The target is a Co-chaperone DjlA N-terminal domain-containing protein from Planctomycetota.

Target sequence: MANWRKLTIATLLADGKIDDDEIRALRKELWEDGQIDREEVNFLIELRNSAQKKAKAKKKEVNPKFTELFFKAIQENVLKDGKIDAAEAGWLREMLFADGKIDEDEKKFLLKLKKSAKATSPQFENLYEDCMSKGRSKKK

Starting minibinder sequence: QESLEELYEQLERLRKLLAKLGGTPPIVETIDEFRSMIKAARPTRSRSTLRFLRKLARIILRLIRRAIAKARRAAQ

Backbone model:
């Protein structure tokens, strides 16, 4: 089932990074119908994890244009109805912040997400506090 | 919007061309796996999954066209 996602990710990362042309392709095709569904977000999470692993192995940073695209996709998907309910908070914790550790880009994202939401949930506020007060930078 | 079958036919034509030009194995293998998934599981997949597969196929089409252009320049 997921083999084609893994193969597509391997193709995008064939030279160990996501270049600007590939980011343009991702932006165009993933937003083609004006929305990002959970399946596209899950694909982007897998892609980001793989890109970060390859960048770390080469002591390089992930392309910041991809990081921008990634967090834009997550924010749009999570804030589809303007609210971060308990289910969305649970998903965010499980998929993005499993150990409560975050880097500076993720801190900026969580702050922006909290500011952009019309309403949150106790589960999101707990996630936010866990990541901001107990989390450390991505470099431990 | 192009169907998965139309996208597969385009991918298959370009895969064959890339293989003749000595194209990279990961791109060729990706197309073979995508074909298998279209044929094996199409009736059981949700509409959102099929829409997502079409988006991935179009991304791969762009990448294979780029690889073909690169291979043609190397052959000259």

None of these binders has been made or tested, and all structures and binding effects are predictions.

## Design 1: M37A and S48R

With M37A and S48R included, the binder is predicted to outbind the starting sequence by a wide margin. In binder helix 2, Ala37 keeps methionine's contact with target Trp4 but gives up Met1. In helix 3, Arg48 lies against target Asp37, which serine only grazed, plausibly suiting this acidic patch. Either substitution could be responsible, and both enter the working design.

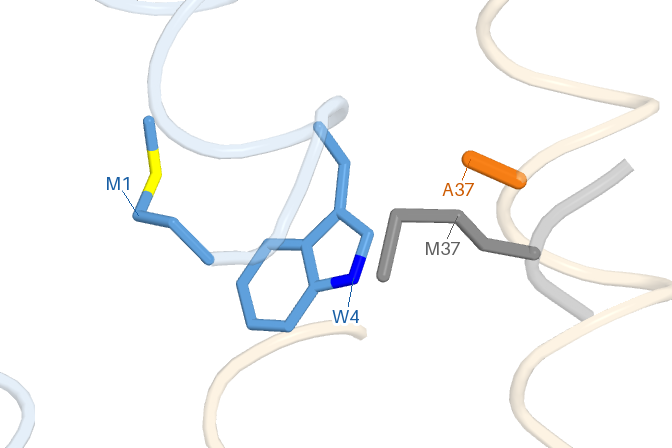
M37A near target Met1 and Trp4, with the old side chain gray, the new one orange and target residues blue. These views use one predicted model apiece and draw its polar contacts as dashes; the text goes by what most predictions agree on, which may be fewer bonds.

## Design 2: P26G, T30I and I38V

P26G, T30I and I38V together appear to impair predicted binding severely. Ile30 settles against target Leu7, while binder Ile60 loses target Thr11. Positions 26 and 38 make no lasting target contact before or after, so the contacts explain little, though glycine may loosen helix 2. None is kept.

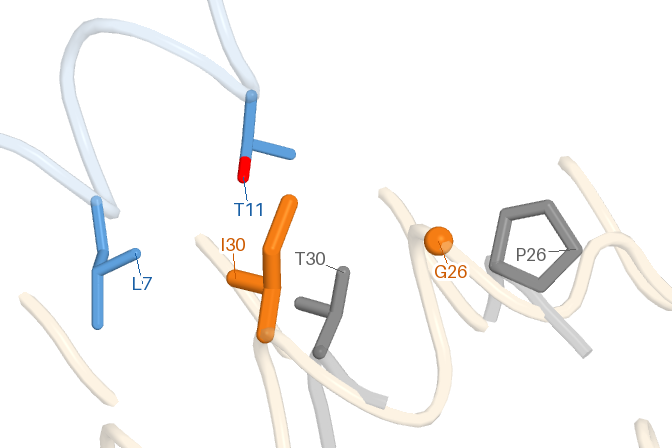
T30I and P26G, with target Leu7 and Thr11.

## Design 3: R48D and L53Q

R48D with L53Q is predicted to be highly detrimental relative to the working design. Asp48 loses target Asp37 and puts a negative charge near Glu39. Gln53 reaches target Met1 but sets a polar group against Trp4, which binder Phe52 stops touching. Both substitutions look chemically unfavorable, and both are dropped.

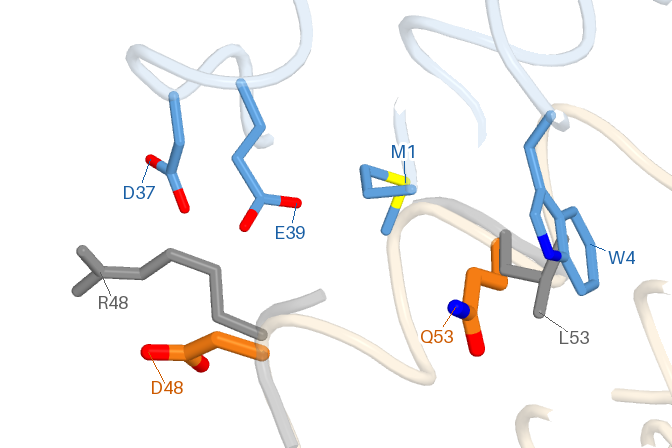
L53Q and R48D, with target Met1, Trp4, Asp37 and Glu39.

## Design 4: L53R and L63E

In the presence of L53R and L63E, predicted binding is diminished. Arg53 touches target Met1 and Trp4, and binder Phe52 again loses Trp4. Further along helix 3, Glu63 gives up leucine's contact with target Leu12 and brings like charge close to Glu22. Charge may suit neither site, and the working design stands.

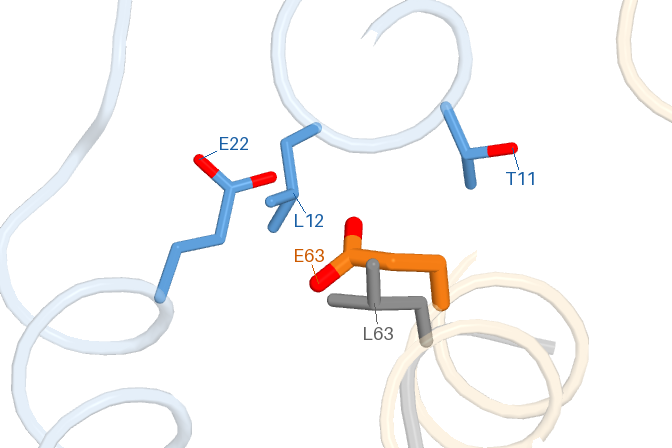
L63E, with target Thr11, Leu12 and Glu22.

## Design 5: T30I

The T30I change alone seems to hurt predicted binding. Like threonine, Ile30 only brushes target Leu7 and Thr11. Binder Ala37 and Ile38 gain contacts with target Trp4, but Phe52 loses Trp4 and Leu56 loses Thr8. The cost may lie in this rearrangement, and Thr30 stays.

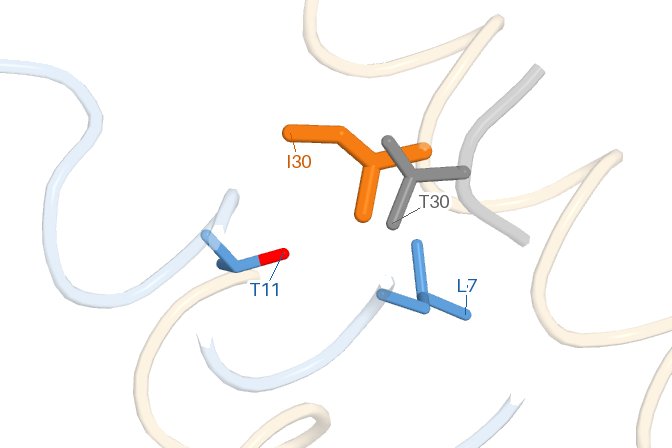
T30I, with target Leu7 and Thr11.

## Design 6: L63V

Of the working design and the L63V variant, the better predicted binder is the working design, which is retained. The shorter valine still touches target Thr11 and Glu22 but no longer reaches Leu12. Binder Ile59 picks up Leu12, while Arg66 loses its salt bridge to Glu22. Leucine's extra reach seems useful in this setting.

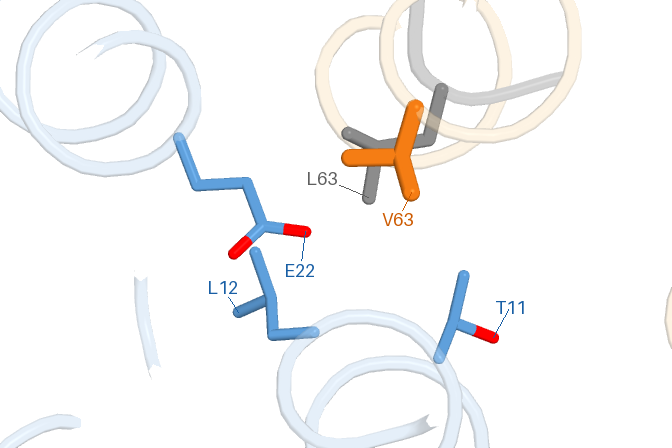
L63V, with target Thr11, Leu12 and Glu22.

## Design 7: R51K and L63D

As long as R51K and L63D are included, the binder is expected to underperform the working design. Lys51 keeps arginine's salt bridge to target Asp33 but not the one to Asp37. Asp63 loses target Thr11 and Leu12 and sits near the similarly charged Glu22. Either could account for the decline, and neither is kept.

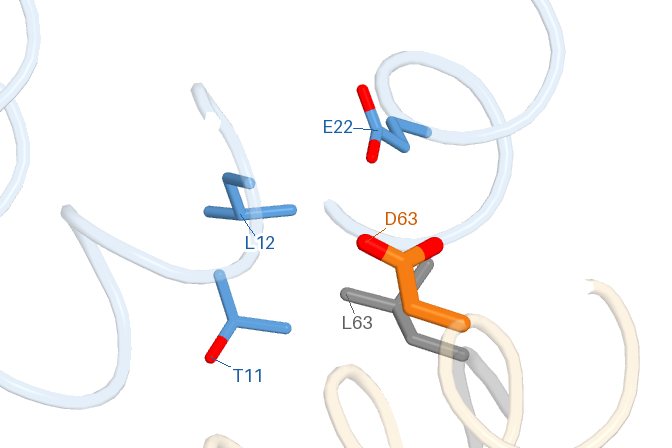
L63D, with target Thr11, Leu12 and Glu22.

## Design 8: Q1S and L63V

Q1S with L63V appears to impair modelled binding. At the binder's N-terminus, Ser1 hydrogen bonds to target Glu32, which glutamine only skimmed. Val63 retains just target Thr11, and binder Arg66 again loses its pairing with Glu22. The new hydrogen bond apparently does not offset the valine, and both are dropped.

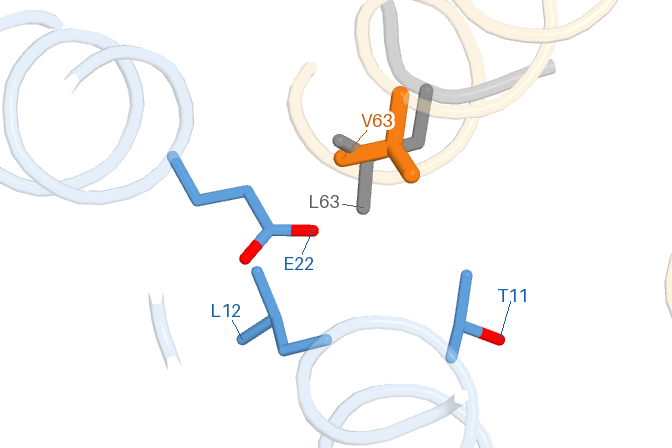
L63V, with target Thr11, Leu12 and Glu22.

## Design 9: L53M and R66Y

L53M with R66Y is, by prediction, detrimental relative to the working design. Met53 touches target Trp4 as leucine did. Tyr66 rests against target Asp21 but cannot replace arginine's salt bridges to Asp19, Asp21 and Glu22, and binder Arg58 and Arg62 also lose salt bridges. Lost charge pairing is the likelier cause, and the pair is set aside.

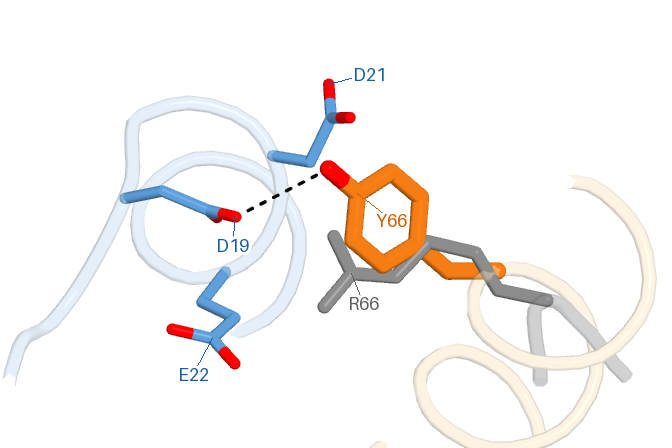
R66Y, with target Asp19, Asp21 and Glu22.

## Design 10: I27L, T30I and I60M

In the presence of I27L, T30I and I60M, predicted binding is enhanced. Leu27 comes just within reach of target Thr11, Ile30 makes steadier contact with Leu7 than threonine did, and Met60 keeps isoleucine's contacts with Thr8 and Thr11. Since T30I was unfavorable alone, the gain may come from its partners or from their combined fit. All three join the working design.

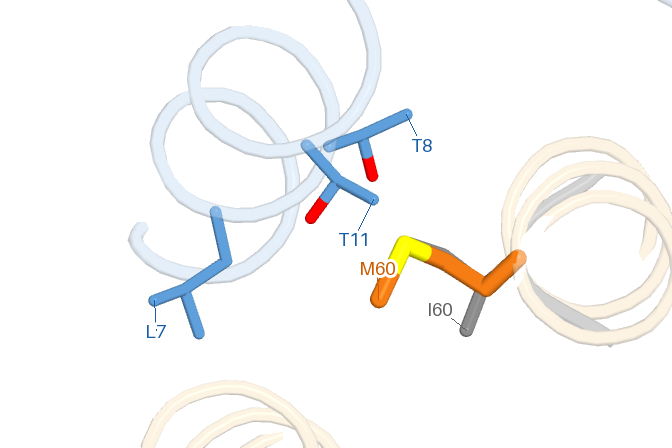
I60M, with target Leu7, Thr8 and Thr11.

## Design 11: Q1S, R62H and L63V

The combination of Q1S, R62H and L63V seems to leave predicted binding about the same. Ser1 loses glutamine's hydrogen bond to target Glu32, and Val63 keeps only Thr11. His62 trades a salt bridge to target Asp21 for a hydrogen bond and removes the like charge near Arg24. That relief may offset the valine, although the background has also changed since Design 8. The working design is unchanged.

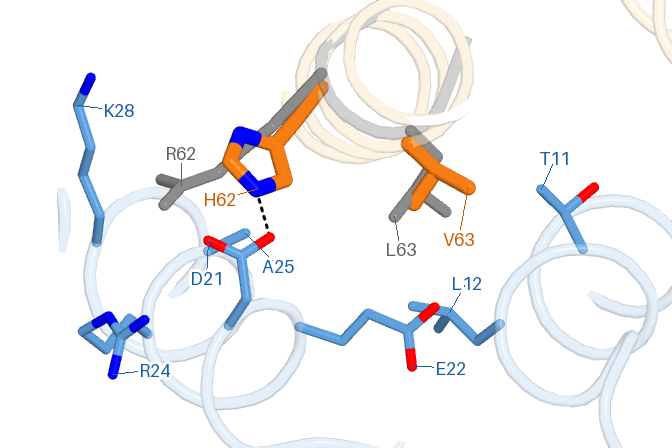
R62H and L63V, with target Thr11, Leu12, Asp21, Glu22, Arg24, Ala25 and Lys28.

## Design 12: F52Y and R62D

Between the working design and the variant with F52Y and R62D, the working design is the better predicted binder by far. Tyr52 keeps target Glu39, Glu40 and Phe43 but loses Trp4 and Arg5, perhaps because its hydroxyl is hard to accommodate. Asp62 forfeits the salt bridge to target Asp21, and binder Arg66 loses Asp19. Neither substitution is carried forward.

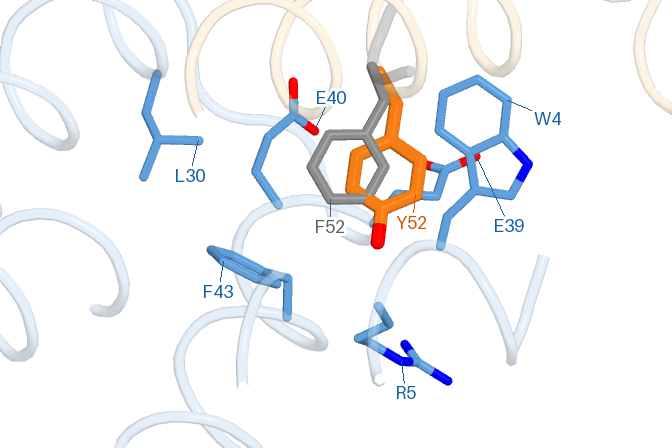
F52Y, with target Trp4, Arg5, Leu30, Glu39, Glu40 and Phe43.

## Design 13: L53Y

With L53Y included, the binder is expected to fall far short of the working design. Tyr53 still touches target Trp4, but binder Thr49 and Phe52 lose that residue, and Leu56 loses Thr8. The bulky ring probably disturbs how its neighbors fit around Trp4. Leu53 stays.

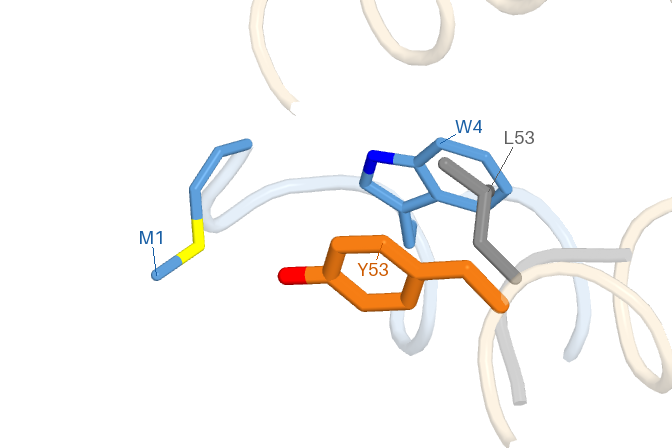
L53Y, with target Met1 and Trp4.

## Design 14: T24D

T24D appears to improve predicted binding. This binder loop position makes no persistent target contact as either threonine or aspartate, so the contacts do not explain the gain. Aspartate might stabilize the loop leading into helix 2. It becomes part of the working design.

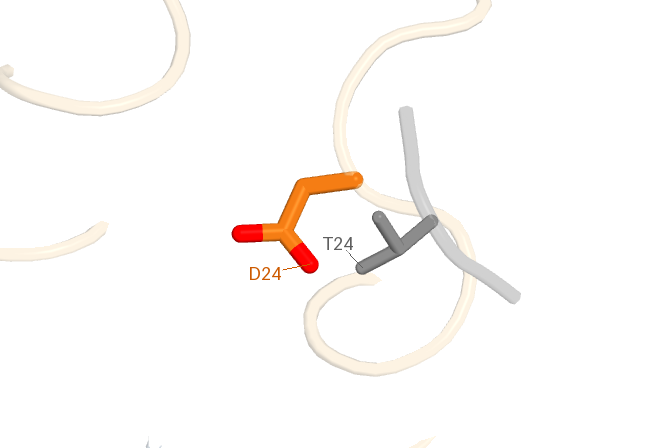
T24D, with no target residue close enough to be drawn.

## Design 15: R48K, F52L and R62K

R48K, F52L and R62K together are likely neutral for predicted binding relative to the working design. Leu52 preserves phenylalanine's contacts apart from target Arg5. Lys48 loses the salt bridge to target Asp37, and Lys62 loses the one to Asp21 along with the like charge near Arg24. Binder Arg51 gains a salt bridge to target Glu40. Retaining each position's chemical character may be enough, but the set is not adopted.

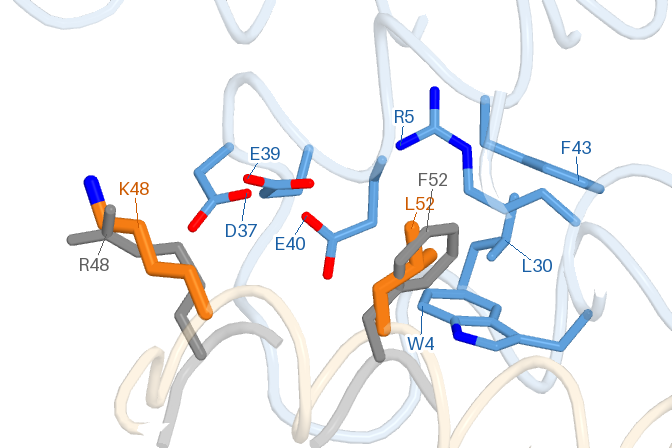
F52L and R48K, with target Trp4, Arg5, Leu30, Asp37, Glu39, Glu40 and Phe43.

## Design 16: E33Y, F52R and R66N

In the presence of E33Y, F52R and R66N, predicted binding is greatly diminished, and the binder shifts on the target. Tyr33 contacts target Met1 and Trp4 instead of Leu7. Arg52 pairs with target Asp37 but abandons Trp4, Arg5, Glu40 and Phe43, while Asn66 loses arginine's salt bridges. Losing hydrophobic and charged anchors at once may explain the shift. All three are dropped.

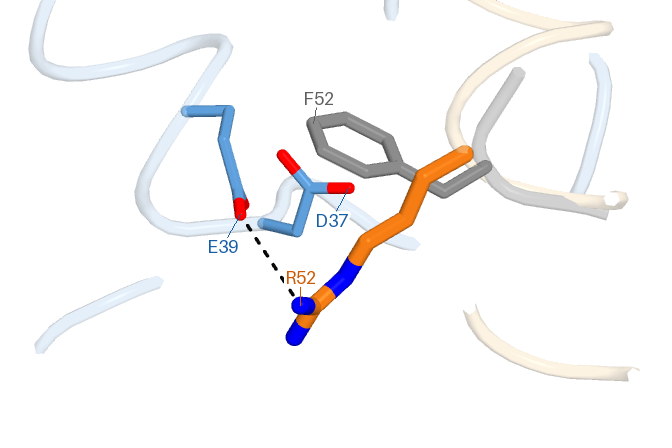
F52R, with target Asp37 and Glu39 and the old binder laid onto the new pose.

## Design 17: I30T and M60V

Combining I30T and M60V seems to hurt predicted binding. Thr30 still contacts target Leu7, but the shorter Val60 keeps Thr8 and loses Thr11. Binder Arg48 and Lys55 also lose packing against target Asp37 and Leu30, respectively. Reach at position 60 may matter, though it is not isolated here, and neither substitution is kept.

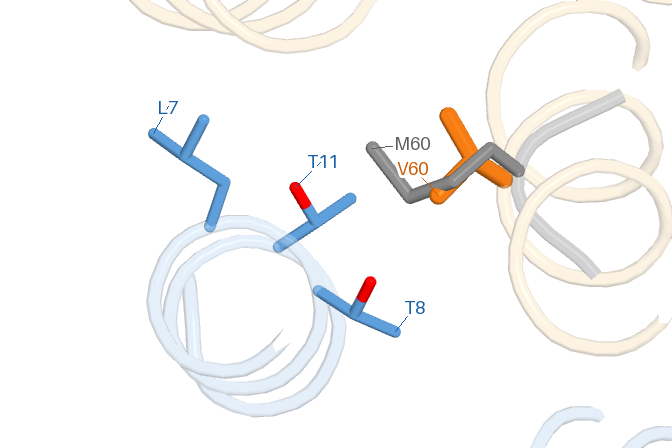
M60V, with target Leu7, Thr8 and Thr11.

## The resulting binder

The best overall is Design 14, which carries T24D, I27L, T30I, M37A, S48R and I60M. It is predicted to bind far better than the starting sequence, and its interface is modelled with confidence.

Final sequence: QESLEELYEQLERLRKLLAKLGGDPPLVEIIDEFRSAIKAARPTRSRRTLRFLRKLARIMLRLIRRAIAKARRAAQ

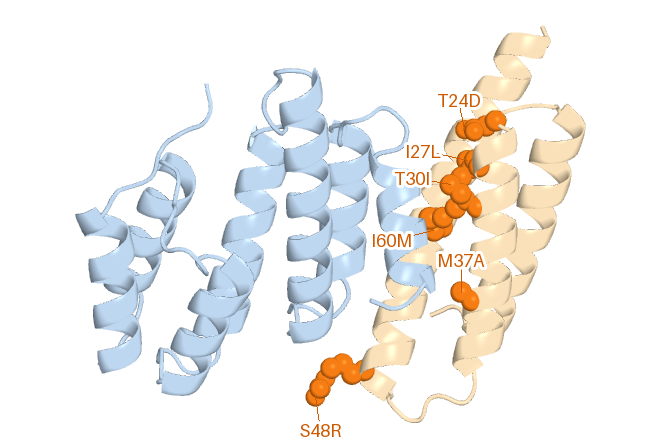
The final complex, with the target pale blue, the binder pale orange and side chains that differ from the start as orange spheres.

## What this target wants

The predictions favor a hydrophobic center, supplied mostly by binder helix 3. Phe52, Leu53 and Leu56 gather around target Trp4, with Phe52 and Leu56 also meeting Phe43. Position 52 appears to tolerate leucine, whereas every design replacing Leu53 fares worse. Binder Ile59 covers target Leu26, Met60 spans Thr8 and Thr11, and Leu63 reaches Leu12. From helix 2, Ala37 and Phe34 meet target Trp4, and Ile30 meets Leu7, though Ile30 is favored only alongside Leu27 and Met60.

Around this center, the predictions favor positive side chains facing the target's acids. Binder Arg48 and Arg51 pair with target Asp37, Lys55 with Asp33 and Glu40, Arg58 with Glu29 and Glu32, and Arg66 with Asp19, Asp21 and Glu22. Position 62 appears more flexible, accepting histidine or lysine in combinations. Asp24 is favored without touching the target.

The predictions argue most directly against tyrosine at binder position 53 and, usually, valine at 63. On evidence from combined substitutions, they also disfavor acids at 48, 62 and 63, tyrosine or arginine at 52, valine at 60, and removing the charge at 66.